The target is a Micrococcales protein containing an antitoxin Xre/MbcA/ParS-like toxin-binding domain. Its binding site combines tryptophan-rich helices with short strands and loops bearing several acidic residues.

Target sequence: MTGMNHWAYIIGPCYTRASLARALGWAENEVSEAASSLRVLELLTDDDVLLYPAFQVRDGRLVEGLPQVLQVLNTGTRGRWTWAQWLNTRLDDEDGGELPSAIEQLAAGELEDVLLEARDDAWAWSS

Starting minibinder, 65 residues: SQEEKDEAEVKELFEQIEIAKELVKKNKGDKGIVKLLRAIIRSLLGAIAEIIGRKAKESLFVIDQ

The binder's second helix runs along the site, from target L91 and D120 past W86 and W81 to D47, and its tail makes backbone hydrogen bonds around target C14. Every structure and outcome described here comes from computational prediction, and none from experiment. Each candidate is made from, and compared with, the incumbent, meaning the best design so far. Mutations always refer to the binder.

## Candidate 1: D64N

Q: Would D64N hurt how this binder sticks to the target?

A: No, it is predicted to have no real effect. This tail residue hydrogen-bonds to target R22 through its backbone, which either side chain allows. Binder K57 loses its salt bridge to target D47, and binder I63 its backbone bond to target T16, without evident cost. The start remains the incumbent.

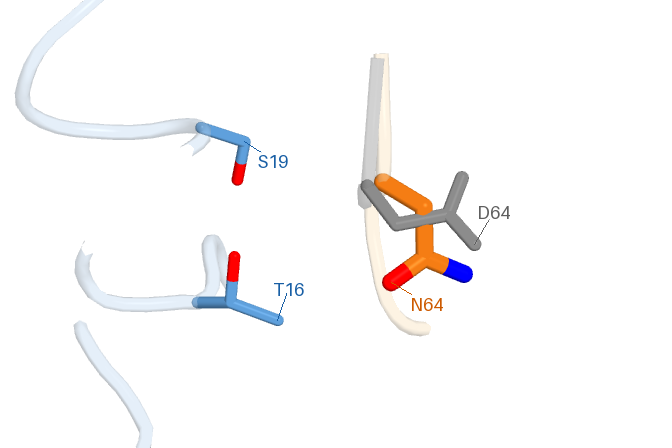
D64N beside target T16 and S19, with the old side chain gray, the new one orange and target residues blue. The close-ups each come from a single predicted structure, whose polar contacts are dashed; some don't hold up in repeat predictions, and the text doesn't count them.

## Candidate 2: R38M and G53D

Q: Where does the variant with R38M and G53D land relative to the incumbent?

A: Below it in the prediction, so both second-helix mutations are dropped. Binder R38 lies against target L91 and L99 and hydrogen-bonds to the D92 backbone, while binder G53 only grazes target W7 and W81. The variant cannot be placed reliably, so its contacts are unknown. Losing arginine's hydrogen bond or adding an acid near an acidic surface could each be responsible.

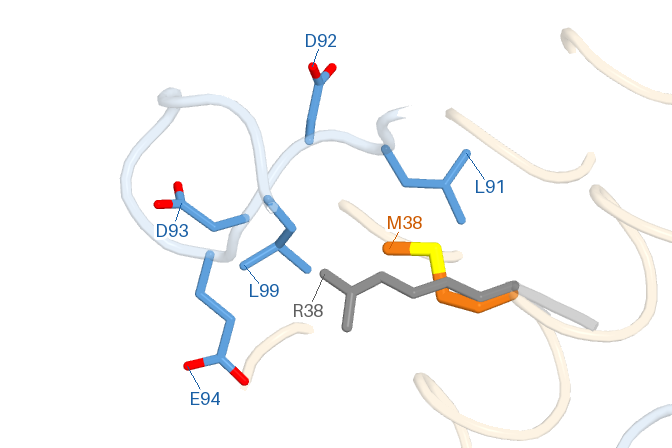
R38M with target L91, D92, D93, E94 and L99.

## Candidate 3: R42H

Q: If we make R42H, do we lose affinity?

A: No, we are predicted to gain it. In the middle of the second helix, arginine rests against target W86 and L91 and forms salt bridges with E117 and D121. Histidine gives up those bridges but keeps the packing, adds target T89 and hydrogen-bonds to Q85 through both side chain and backbone. A compact polar ring seems to suit this spot better than a long charged chain. R42H is carried forward.

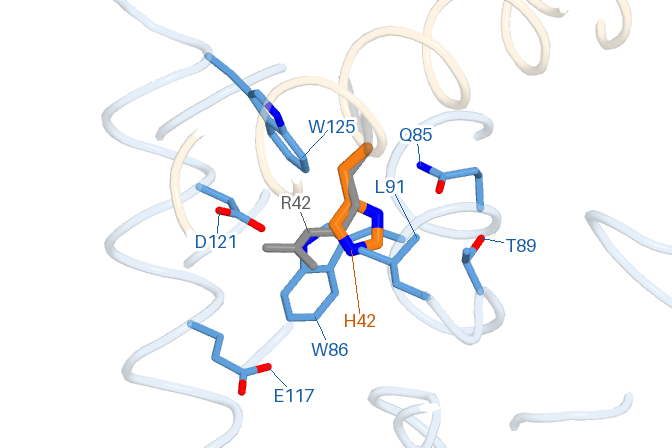
R42H among target Q85, W86, T89, L91, E117 and D121.

## Candidate 4: E50S and K55R

Q: Would E50S together with K55R weaken the binder's hold?

A: No, the expected binding is about the same. In the second helix, binder E50 contacts target G79 and W81 and hydrogen-bonds to T82, whereas serine merely brushes W81. Binder position 55 moves from skimming target D46 to resting on M1. Either the glutamate's bonds matter little or the arginine offsets their loss. Neither mutation is kept.

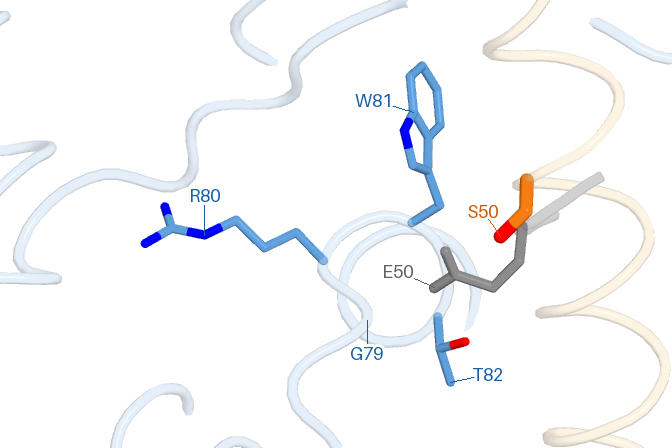
E50S beside target G79, R80, W81 and T82.

## Candidate 5: F14E

Q: Where does F14E rank against the incumbent?

A: Above it, by prediction. On the first helix, phenylalanine leans on target H6; glutamate instead lies against W7 and hydrogen-bonds to it. A carboxylate can accept a bond from tryptophan's ring NH, which may explain the gain. Binder A39 also picks up target D121 and W125, and binder L45 reaches target W7. F14E joins R42H in the incumbent.

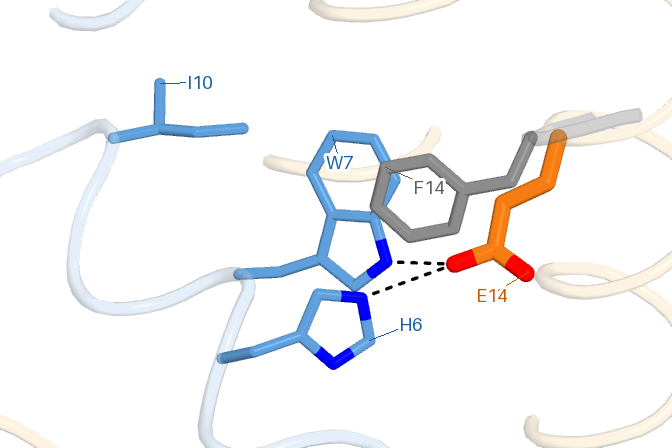
F14E with target H6, W7 and I10.

## Candidate 6: H42Y

Q: If we make H42Y, does affinity drop?

A: Yes, predicted affinity falls. Tyrosine preserves the packing with target W86, T89 and L91 and adds W125, but loses histidine's hydrogen bond to Q85. Arginine also lacks that bond, suggesting that it matters more here than extra bulk. Binder H42 stays.

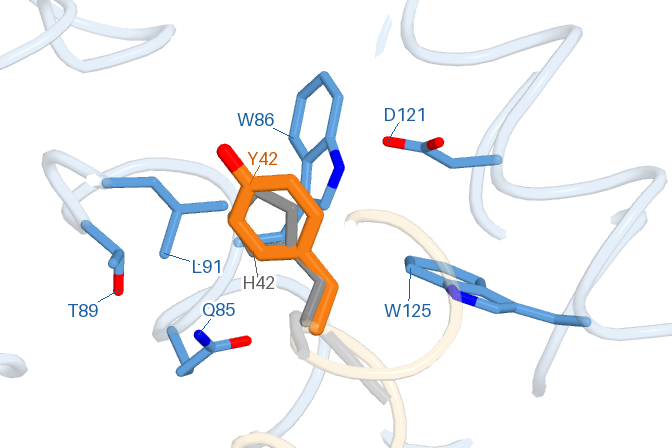
H42Y among target Q85, W86, T89, L91 and W125.

## Candidate 7: E14D

Q: Would E14D hurt binding?

A: No, the model suggests no real effect. Aspartate retains both the packing and the hydrogen bond with target W7, so either acid appears able to serve. The incumbent keeps E14.

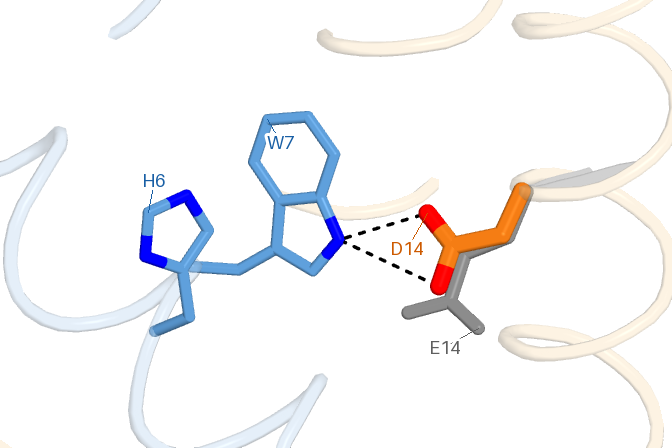
E14D beside target H6 and W7.

## Candidate 8: K57S

Q: Where does K57S land relative to the incumbent?

A: On par in the prediction. Late in the second helix, lysine forms a salt bridge with target D47. Serine hydrogen-bonds to that same residue and nestles against target T45 and V49, which may compensate, although binder R54 also loses its bridge to target D46. The mutation is not adopted.

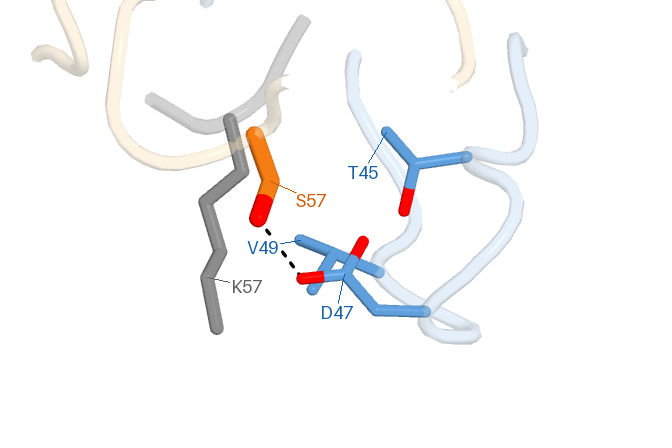
K57S with target T45, D47 and V49.

## Candidate 9: S59M

Q: Does S59M cost us affinity?

A: No, computed affinity is kept. At the end of the second helix, serine scarcely reaches target N5 and A8, while methionine settles against M4 and A8. Meanwhile, binder R54 loses its backbone bond and salt bridge to target D46, possibly cancelling the added nonpolar contact. The incumbent keeps S59.

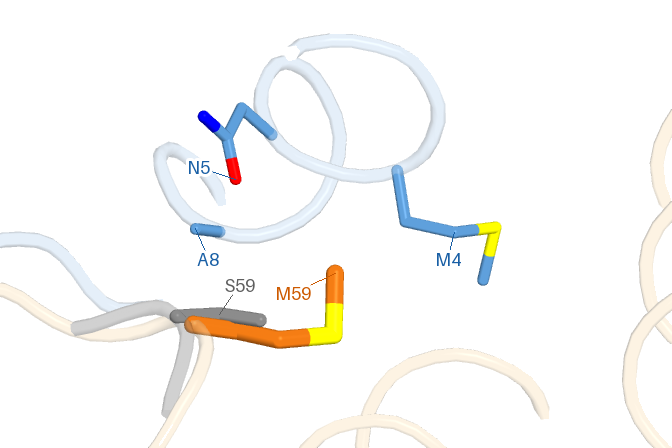
S59M near target M4, N5 and A8.

## Candidate 10: A49L

Q: Would A49L loosen the binder's grip?

A: No, little change is predicted. This second-helix alanine contacts target W81, whereas leucine reaches W7, I10, I11 and Q85. There is evidently room for it, but binder E14 loses its hydrogen bond to target W7, and binder R54 its bridge to target D46, perhaps offsetting the broader packing. Alanine stays.

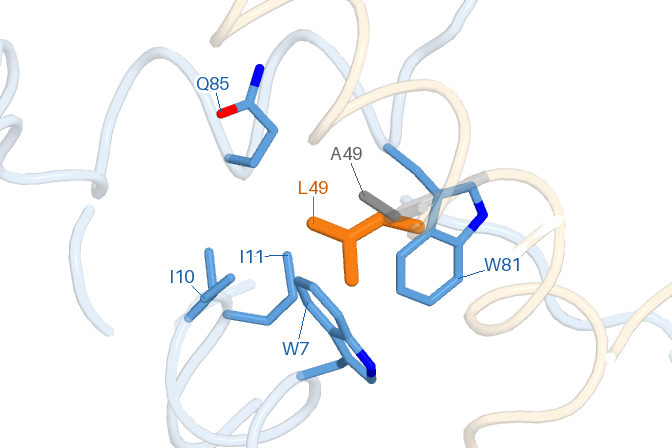
A49L among target W7, I10, I11, W81 and Q85.

## Candidate 11: L60M

Q: How does L60M place against the incumbent?

A: Level with it, as modelled. This tail leucine sits on a hydrophobic patch formed by target A8, I11 and W81. Methionine covers the same patch and adds L51, so either nonpolar chain seems adequate. Leucine is retained.

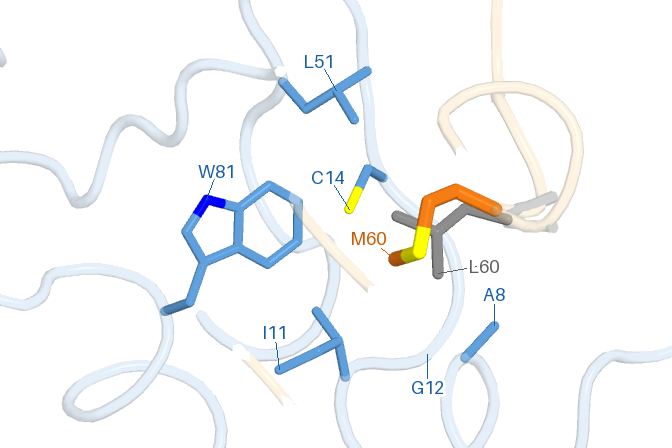
L60M with target A8, I11, L51 and W81.

## Candidate 12: F61N

Q: If we make F61N, do we lose affinity?

A: No, it is expected to hold. In the tail, both residues lie against target P13 and make a backbone-to-backbone hydrogen bond with C14, so the aromatic ring appears dispensable. The incumbent is unchanged.

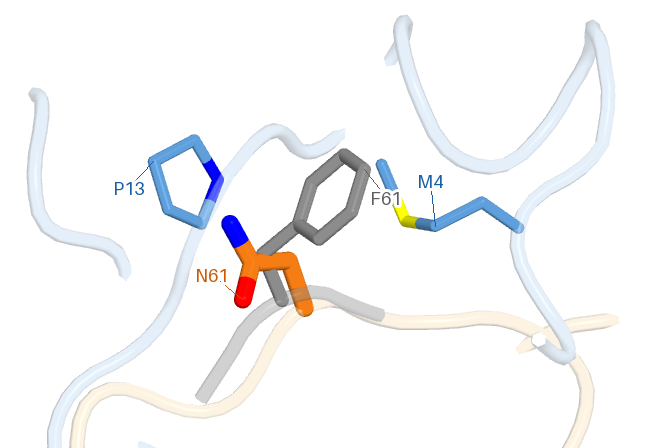
F61N near target M4 and P13.

## Candidate 13: S43L and F61Q

Q: Would S43L together with F61Q hurt how the binder sticks?

A: No, the pair is actually predicted to help. On the second helix, binder S43 hardly meets target W125, while leucine rests against it. Binder Q61 keeps phenylalanine's contacts with target P13 and C14. Hydrophobic packing on the tryptophan is a plausible reason, but contacts also shift elsewhere and neither mutation is tested alone. Both are carried forward.

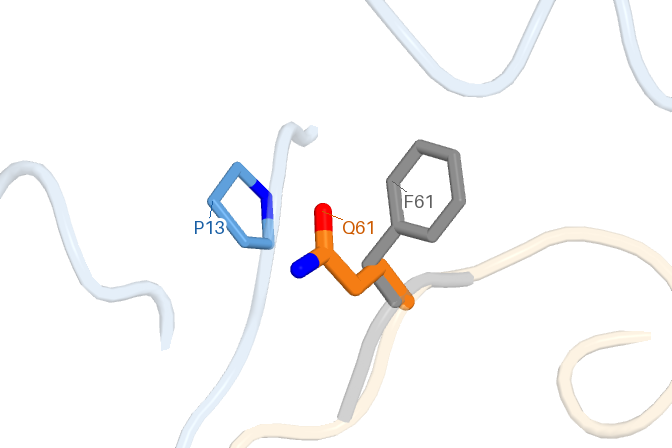
F61Q beside target P13.

## Candidate 14: V62I

Q: Where does V62I stand relative to the incumbent?

A: On par, by prediction. This tail valine only skims target C14, T16 and L51. The larger isoleucine makes fuller contact with L51, apparently too small an addition to matter. Valine stays.

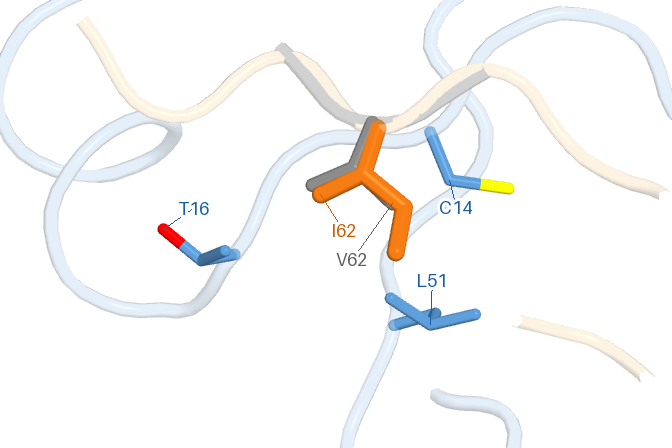
V62I with target C14, T16 and L51.

## Candidate 15: A39I and L45I

Q: If we make A39I and L45I, do we give up affinity?

A: Yes, modelled affinity falls. In the second helix, binder position 39 keeps target D121 and adds D120 but loses its backbone hydrogen bond to W125. Binder position 45 contacts target W7 and Q85 either way. Binder H42 also loses its hydrogen bonds to target Q85. The isoleucines, which branch close to the backbone, may shift how the helix sits, though their effects cannot be separated. Both are dropped.

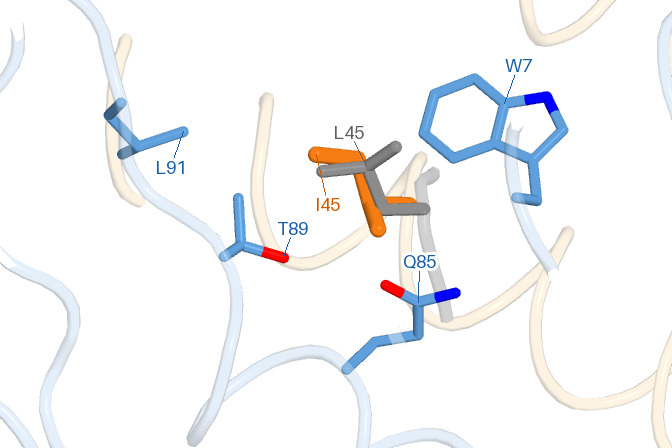
L45I among target W7, Q85, T89 and L91.

## Candidate 16: D64Q

Q: Would D64Q hurt binding?

A: No, no real effect is expected. As with asparagine, the backbone hydrogen bond to target R22 persists, suggesting that the charge at this tail position matters little. The incumbent keeps D64.

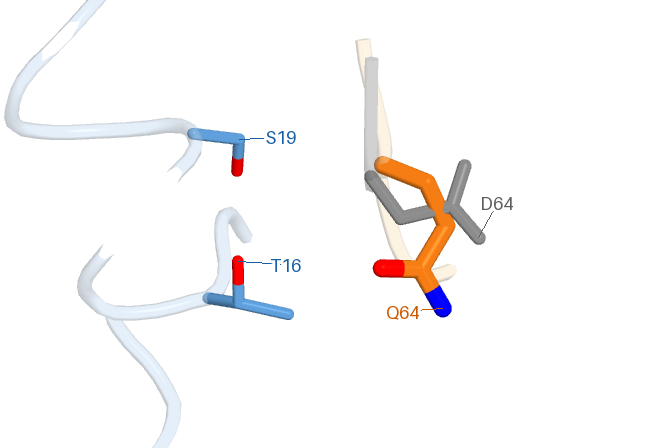
D64Q beside target T16 and S19.

## What the predictions favor

The best design overall is candidate 13, which carries F14E, R42H, S43L and F61Q. It ranks far above the start, and its interface is predicted with confidence.

Final sequence: SQEEKDEAEVKELEEQIEIAKELVKKNKGDKGIVKLLRAIIHLLLGAIAEIIGRKAKESLQVIDQ

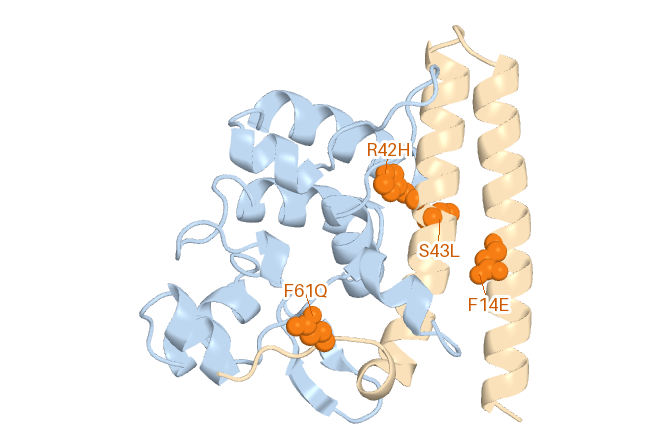
The whole final complex, with the target pale blue, the binder pale orange and side chains that differ from the start as orange spheres.

The predictions favor a helix that pairs nonpolar packing on the target's tryptophans with well-placed hydrogen bonds. At binder position 42, histidine bonded to target Q85 does better than arginine or tyrosine. At binder position 14, either acid can bond to target W7. Leucine at binder position 43 covers target W125, though its benefit is seen only alongside F61Q. Binder L45, I48 and I52 supply the nonpolar surface against target W7, while binder K28, K35 and K57 meet target D95, D120 and D47, respectively.

In the binder's tail, leucine or methionine suits position 60. Positions 61 and 64 hydrogen-bond through the backbone and tolerate the substitutions tried. Extra bulk at binder positions 49, 59 or 62 brings no predicted gain.

The changes to avoid are tyrosine at binder position 42, R38M with G53D, and A39I with L45I. The predictions instead favor keeping binder R38, A39, L45 and G53, and preserving the hydrogen bond from binder H42 to target Q85.